# Side-chain swaps in a minibinder for ribosome-binding factor A

The target is ribosome-binding factor A from Erysipelotrichia, and the binder has 69 residues. All structures and binding changes here come from computation, and none has been measured.

Target sequence: MAKIRVERVEQIVKKEVSLILQNEVKDPRLSNVIITDAKVTSDFSFATLFVTFMQSEHTNEEIFDSLERAKGFIRSKLSSFLKIKKVPQLIFKYDDSLEVGNRIDEVLKDLSN

Starting binder: MTPKELVESGKFKFDYALPTKDGEHYRLYVEVNGKEIGAYVNDNDILVESDDPADKKAAVKIFKEALAQ

Folding the sequences together gives this model.
């Protein structure tokens, strides 16, 4: 029988955490959180969820504080769905890839002379 | 007893209320086997923050009995 691959778990975690945030959590600080990627350790101990925030009146610090306080709720909902022996602990990190990409573009424009 | 009344009773250490589609989930703590274990409690759910099945079962029982008062 094939073992569960890390990449498959990453896709499920990304999808299901996104749905929990969209459909179950009603905290206004979390209403515009977008999960951009998920990385799961090979032993399934940790899942890092990369997040970005669309059009929010709240500071990044306020949003992360709310994520950290809701983490246990999110993980409990995820565990009932996944039905796997080991449910990873969740880690939330800000995804700054768009900001990095914009900065590179700005540098390239400056050098185009 | 409702979960809100349970919070107001002071029987359990309380952190905060998480707004959800099913109403507020109150984050409460209970001591089980010498450990402080958190749980999210509302009218329909008790979501325990533990991976130990025995501790989870014991915490669920404590909260269910309190809500049944």

The binder lays four strands and their loops against a mostly helical site. Its L18, T20, H25, Y40 and L47 gather around the target's F73, while its Y16 lies against the target's R69. Binder residues D15, D45 and D51 form salt bridges with the target's R69, K77 and R75, respectively. To one side, the binder's P19 and K21 make backbone hydrogen bonds with the target's K26 and E24.

Each step makes one swap in the incumbent, the best design so far, and is judged against it.

## Step 1

Problem: The binder's D45, on the fourth strand, forms a salt bridge with the target's K77. What follows from swapping D to E at position 45?

Solution: The swap is predicted to improve binding, and E45 enters the incumbent. The bridge to K77 persists, and the binder's K21 gains one with the target's E24. The extra methylene may let the acid meet the lysine more comfortably, though the second bridge could also contribute.

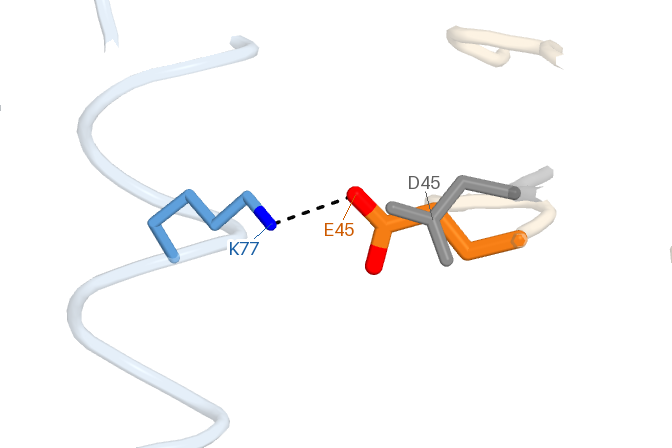
D to E at binder position 45 beside the target's K77, with the old side chain gray, the new one orange and target residues blue. Each close-up shows one of several predicted models, with close polar atoms joined by dashes; a bond that most other predictions lack is treated as absent in the text.

## Step 2

Problem: The binder's T20 sits in a loop and rests against the target's F73. How does T to R at position 20 fare?

Solution: The predicted loss is large, so T20 stays. The altered binder cannot be placed reliably on the target, leaving no contacts to interpret. A long, charged arginine may be hard to accommodate where a compact threonine meets an aromatic ring.

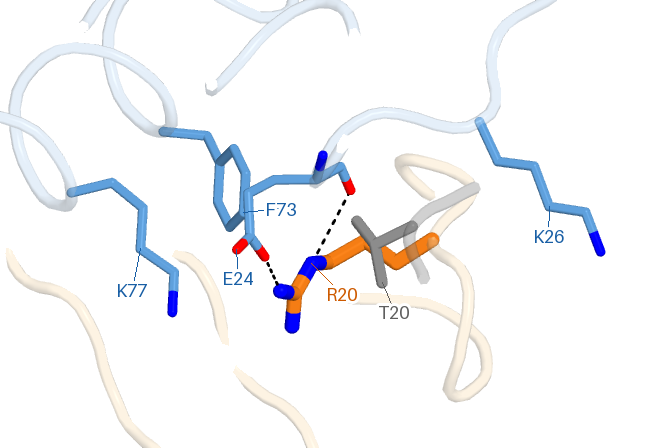
T to R at binder position 20, with the target's E24, K26, F73 and K77.

## Step 3

Problem: On the third strand, the binder's Y40 lies against the target's G72 and F73 and hydrogen-bonds to the backbone of R69. What is the effect of Y to F at position 40?

Solution: This is predicted to boost binding, and F40 is carried forward. The hydrogen bond disappears with the hydroxyl, while the ring still covers G72 and F73. The ring seems to be what counts, and the hydroxyl may not have repaid the cost of leaving water.

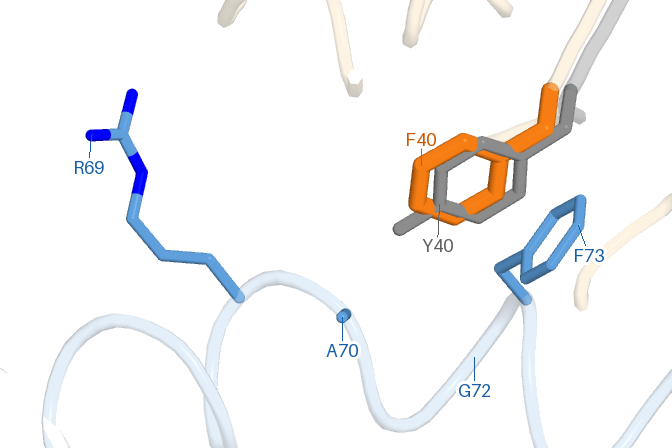
Y to F at binder position 40, with the target's R69, A70, G72 and F73.

## Step 4

Problem: The binder's L18, on the first strand, nestles against the target's A70 and F73. What happens with L to A at position 18?

Solution: Binding is predicted to diminish sharply, and the incumbent stands. Alanine makes no lasting contact with the target. The binder's Y16 also loses its hydrogen bond to the backbone of the target's A70, and the binder's D22 sits near the like-charged target residue E24. A methyl group is probably too small to cover this nonpolar patch.

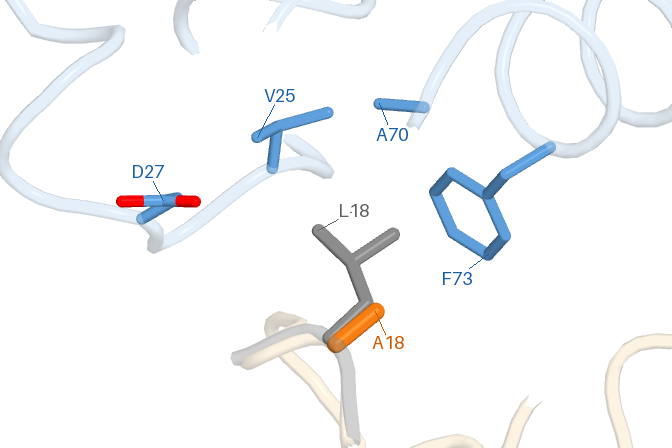
L to A at binder position 18, with the target's V25, D27, A70 and F73.

## Step 5

Problem: The same leucine, touching the target's A70 and F73, now gives way to an acid. What does L to E at position 18 do?

Solution: It is predicted to be very damaging, so L18 remains. Glutamate reaches both A70 and F73 but brings its charge close to the target's D27. The binder's D22 again approaches the target's E24, and the binder's E49 leaves the target's G72. Together with step 4, this suggests that the position needs both bulk and nonpolar character.

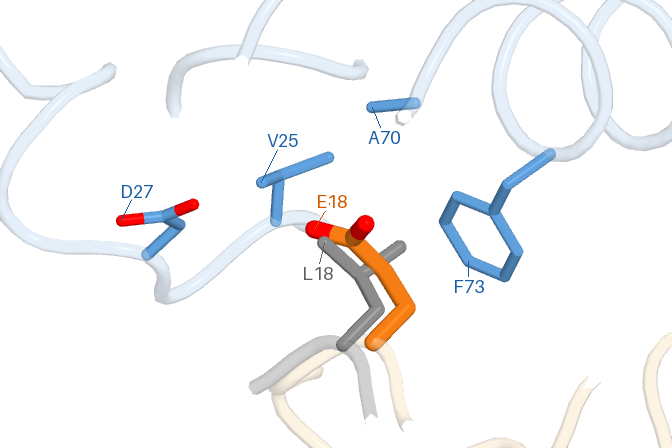
L to E at binder position 18, with the target's V25, D27, A70 and F73.

## Step 6

Problem: The binder's D15, on the first strand, pairs with the target's R69 in a salt bridge. How does D to L at position 15 compare?

Solution: The result is a large predicted loss, and D15 is retained. Leucine finds no stable contact with the target, and the binder's Y16 loses its bond to the backbone of the target's A70. An acid plausibly suits the neighborhood of an arginine better, although this swap cannot separate the bridge's value from other effects on the strand.

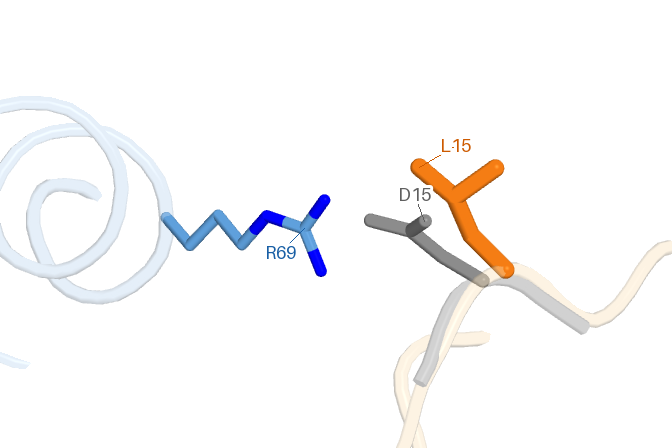
D to L at binder position 15, with the target's R69.

## Step 7

Problem: The binder's P19, on the first strand, touches the target's K26 and D27 and shares a backbone hydrogen bond with K26. What comes of P to F at position 19?

Solution: The swap is predicted to impair binding and is dropped. The backbone bond survives, but phenylalanine packs against neither K26 nor D27. Proline's small, rigid ring may fit this target loop in a way the larger ring cannot.

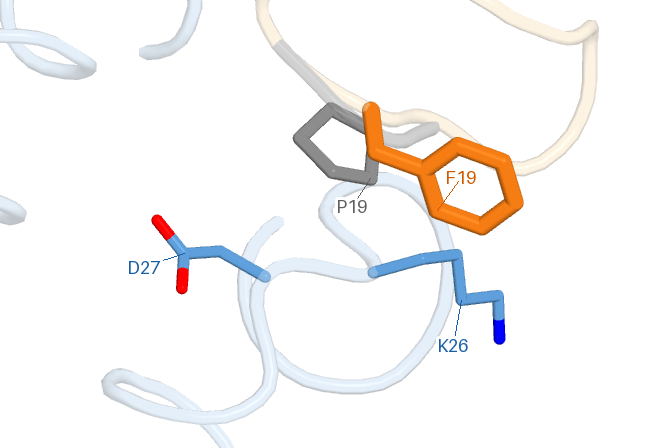
P to F at binder position 19, with the target's K26 and D27.

## Step 8

Problem: The binder's Y16, on the first strand, leans on the target's R69 and hydrogen-bonds to the backbone at R69 and A70. What is the outcome of Y to K at position 16?

Solution: Predicted binding diminishes, so the incumbent keeps Y16. Lysine still touches R69 and gains a salt bridge with the target's D27, but both hydrogen bonds are gone. The new bridge apparently does not make up for trading a hydrogen-bonding ring for a flexible, positive chain beside an arginine.

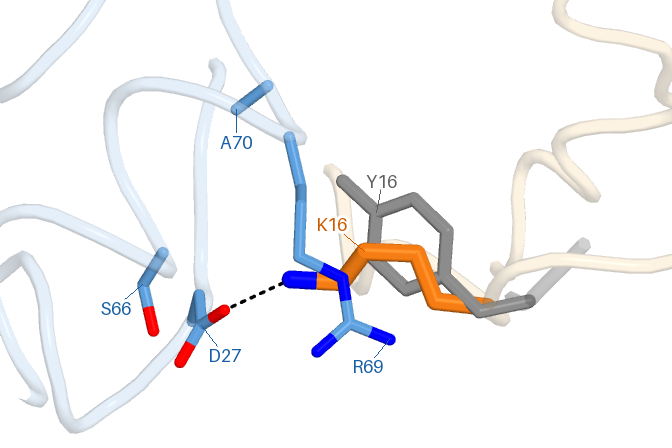
Y to K at binder position 16, with the target's D27, S66, R69 and A70.

## Step 9

Problem: The binder's loop residue T20 still contacts the target's F73, and the incumbent now carries F40. How does T to R at position 20 fare in this setting?

Solution: Once more it is predicted to impair binding severely, and it is discarded. As in step 2, no trustworthy bound arrangement emerges. The repeat suggests that arginine is a poor fit here whichever of the two rings occupies binder position 40.

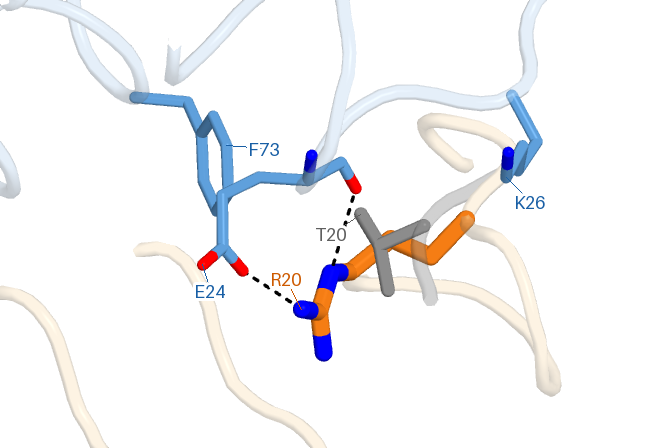
T to R at binder position 20, with the target's E24, K26 and F73.

## Step 10

Problem: The binder's K21, in a loop, lies against the target's E24, and their backbones share a hydrogen bond. What does K to Y at position 21 bring?

Solution: It brings a predicted loss, and K21 stays. Tyrosine keeps the backbone bond and spreads across the target's N23, E24, V25 and K26, so the amount of contact does not explain the result. Removing a positive charge near the acidic E24 may cost more than the added packing returns.

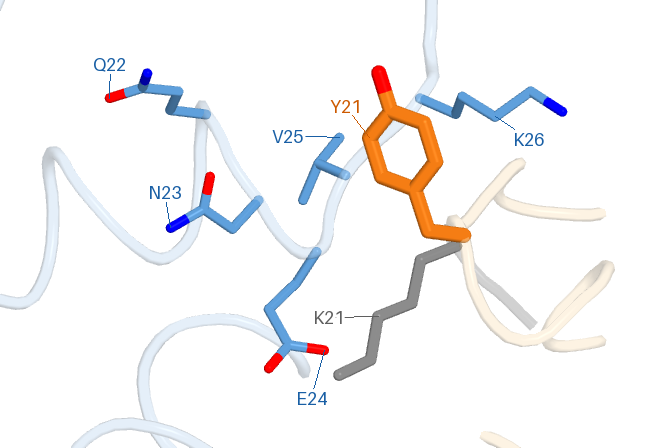
K to Y at binder position 21, with the target's Q22, N23, E24, V25 and K26.

## Step 11

Problem: The binder's E45 has held the salt bridge to the target's K77 since step 1. What happens with E to L at position 45?

Solution: The swap is predicted to be highly damaging, and the incumbent is unchanged. The binder's placement becomes too uncertain to read contacts from. Leucine cannot pair with the lysine's charge, which is a likely cause.

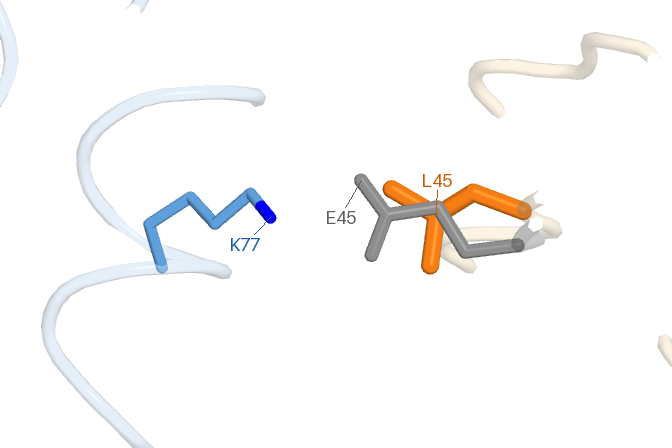
E to L at binder position 45, with the target's K77.

## Step 12

Problem: The binder's E49, in a loop, rests on the target's G72. What is the effect of E to Q at position 49?

Solution: Predicted binding diminishes steeply, so E49 is kept. Glutamine still touches G72 and adds a hydrogen bond to the target's S76, while the binder's Y16 loses its bond to the target's A70. These contacts hardly explain so large a loss. The negative charge may matter near a target helix rich in arginine and lysine, even without a direct salt bridge.

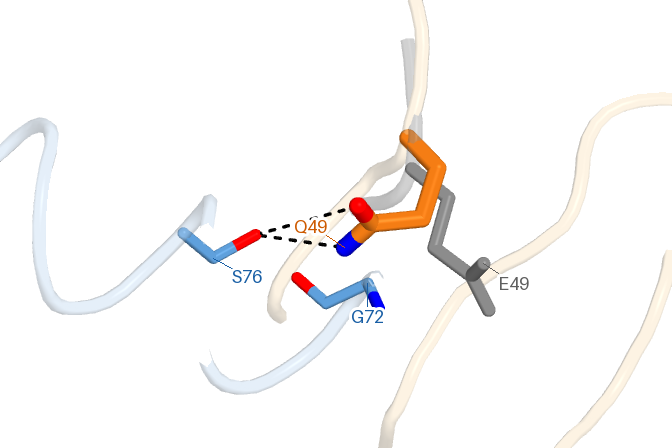
E to Q at binder position 49, with the target's G72 and S76.

## Step 13

Problem: The binder's P19 packs against the target's K26 and D27, with a backbone bond to K26. How does P to N at position 19 turn out?

Solution: Asparagine is predicted to impair binding, and proline remains. Both interactions with K26 persist, but contact with D27 goes. Farther off, the binder's D15 loses its bridge to the target's R69, its Y16 the bond to A70, and its E49 the contact with G72. Both replacements at position 19 give up D27, and proline's rigidity may also help position the strand.

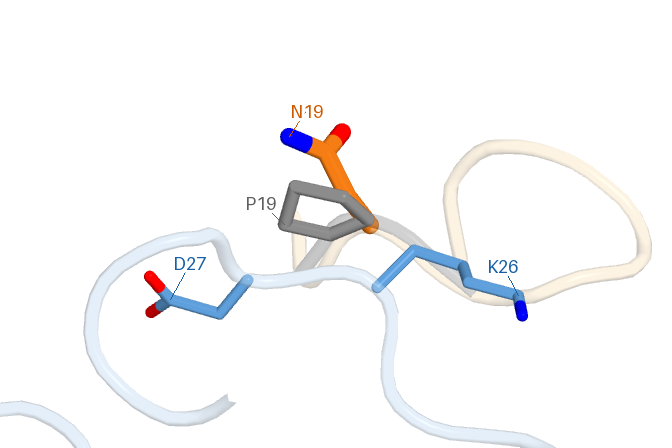
P to N at binder position 19, with the target's K26 and D27.

## Step 14

Problem: The binder's F40 covers the target's G72 and F73. What follows from F to Q at position 40?

Solution: A large predicted loss follows, and F40 stays. Glutamine touches F73 but not G72, and the binder's Y16 loses its bond to the target's A70. Glycine leaves a flat spot on the helix, which the rings of tyrosine and phenylalanine probably cover better than a flexible, polar chain.

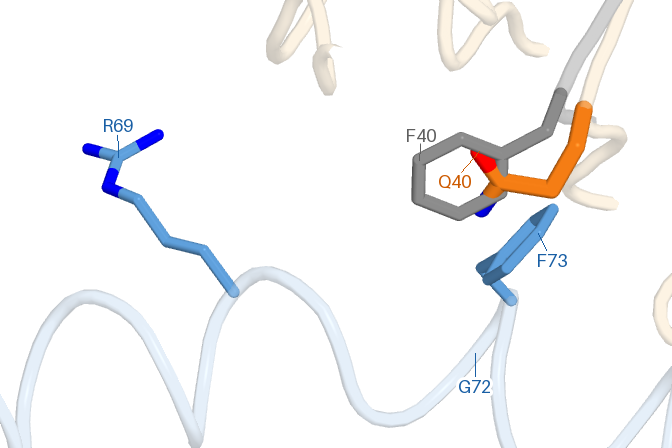
F to Q at binder position 40, with the target's R69, G72 and F73.

## Step 15

Problem: The binder's E45 pairs with the target's K77. How does E to N at position 45, a polar but neutral replacement, compare?

Solution: It is predicted to diminish binding greatly and is not kept. Asparagine has no persistent target contact. The binder's D15, Y16 and L47 lose their links to the target's R69, A70 and S76, respectively, and its D22 nears the like charge of the target's E24. Since both acids form the bridge and both neutral residues fare much worse, negative charge appears to be the requirement.

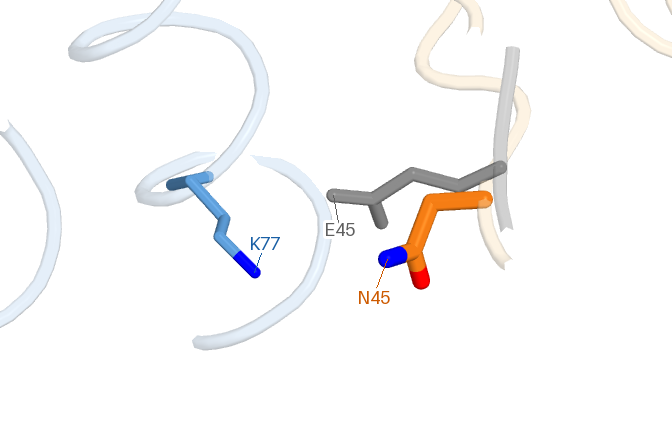
E to N at binder position 45, with the target's K77.

## Step 16

Problem: The binder's Y16 packs against the target's R69 and hydrogen-bonds to the backbone of R69 and A70. What does Y to H at position 16 do?

Solution: The swap is predicted to be advantageous, and H16 joins the incumbent. Histidine keeps the packing and hydrogen bond with R69. The A70 bond goes, as does the bridge between the binder's D15 and R69, so the contacts alone do not explain the gain. A smaller ring may sit more easily here while keeping the R69 bond that lysine lacks. Neither lost interaction seems indispensable, which cautions against blaming earlier losses on them alone.

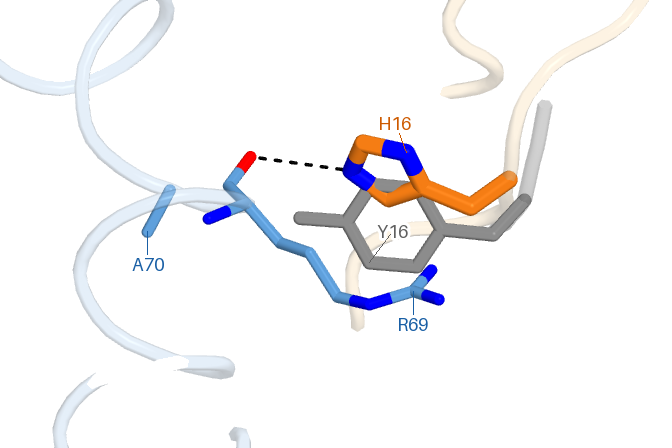
Y to H at binder position 16, with the target's R69 and A70.

## The final design

The best design combines D to E at position 45, Y to F at position 40 and Y to H at position 16. It is predicted to bind far better than the starting design, and its interface is modelled with confidence.

Final binder: MTPKELVESGKFKFDHALPTKDGEHYRLYVEVNGKEIGAFVNDNEILVESDDPADKKAAVKIFKEALAQ

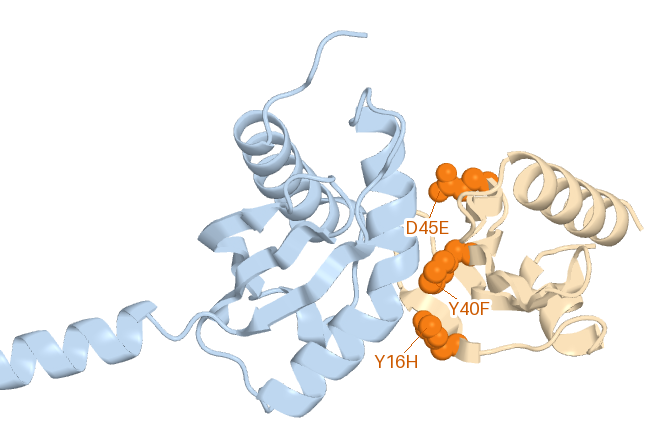
The whole final complex, with the target pale blue, the binder pale orange and the side chains that differ from the start as orange spheres.

## What this target wants

The predictions favor a largely nonpolar cluster around the target's A70, G72 and F73. That means a bulky hydrophobic residue such as leucine at binder position 18, phenylalanine at 40, and threonine rather than arginine at 20. The binder's H25 and L47 also touch F73, but neither was varied.

Along the target's basic helix, the predictions favor acids, especially glutamate at binder position 45 facing the target's K77. Binder positions 15 and 49 do better with their acids than with the neutral residues tried, though neither forms a salt bridge in the final design. The binder's D51 pairs with the target's R75 and is untested.

At the edges, the preferred binder residues are histidine at 16 against the target's R69, and proline at 19 and lysine at 21 along the target's E24 to D27.

The swaps to avoid, by these predictions, shrink the nonpolar cluster, put charged or amide side chains into it, or neutralize the acids facing the helix. An added hydrogen bond, salt bridge or patch of packing does not by itself bring a predicted gain.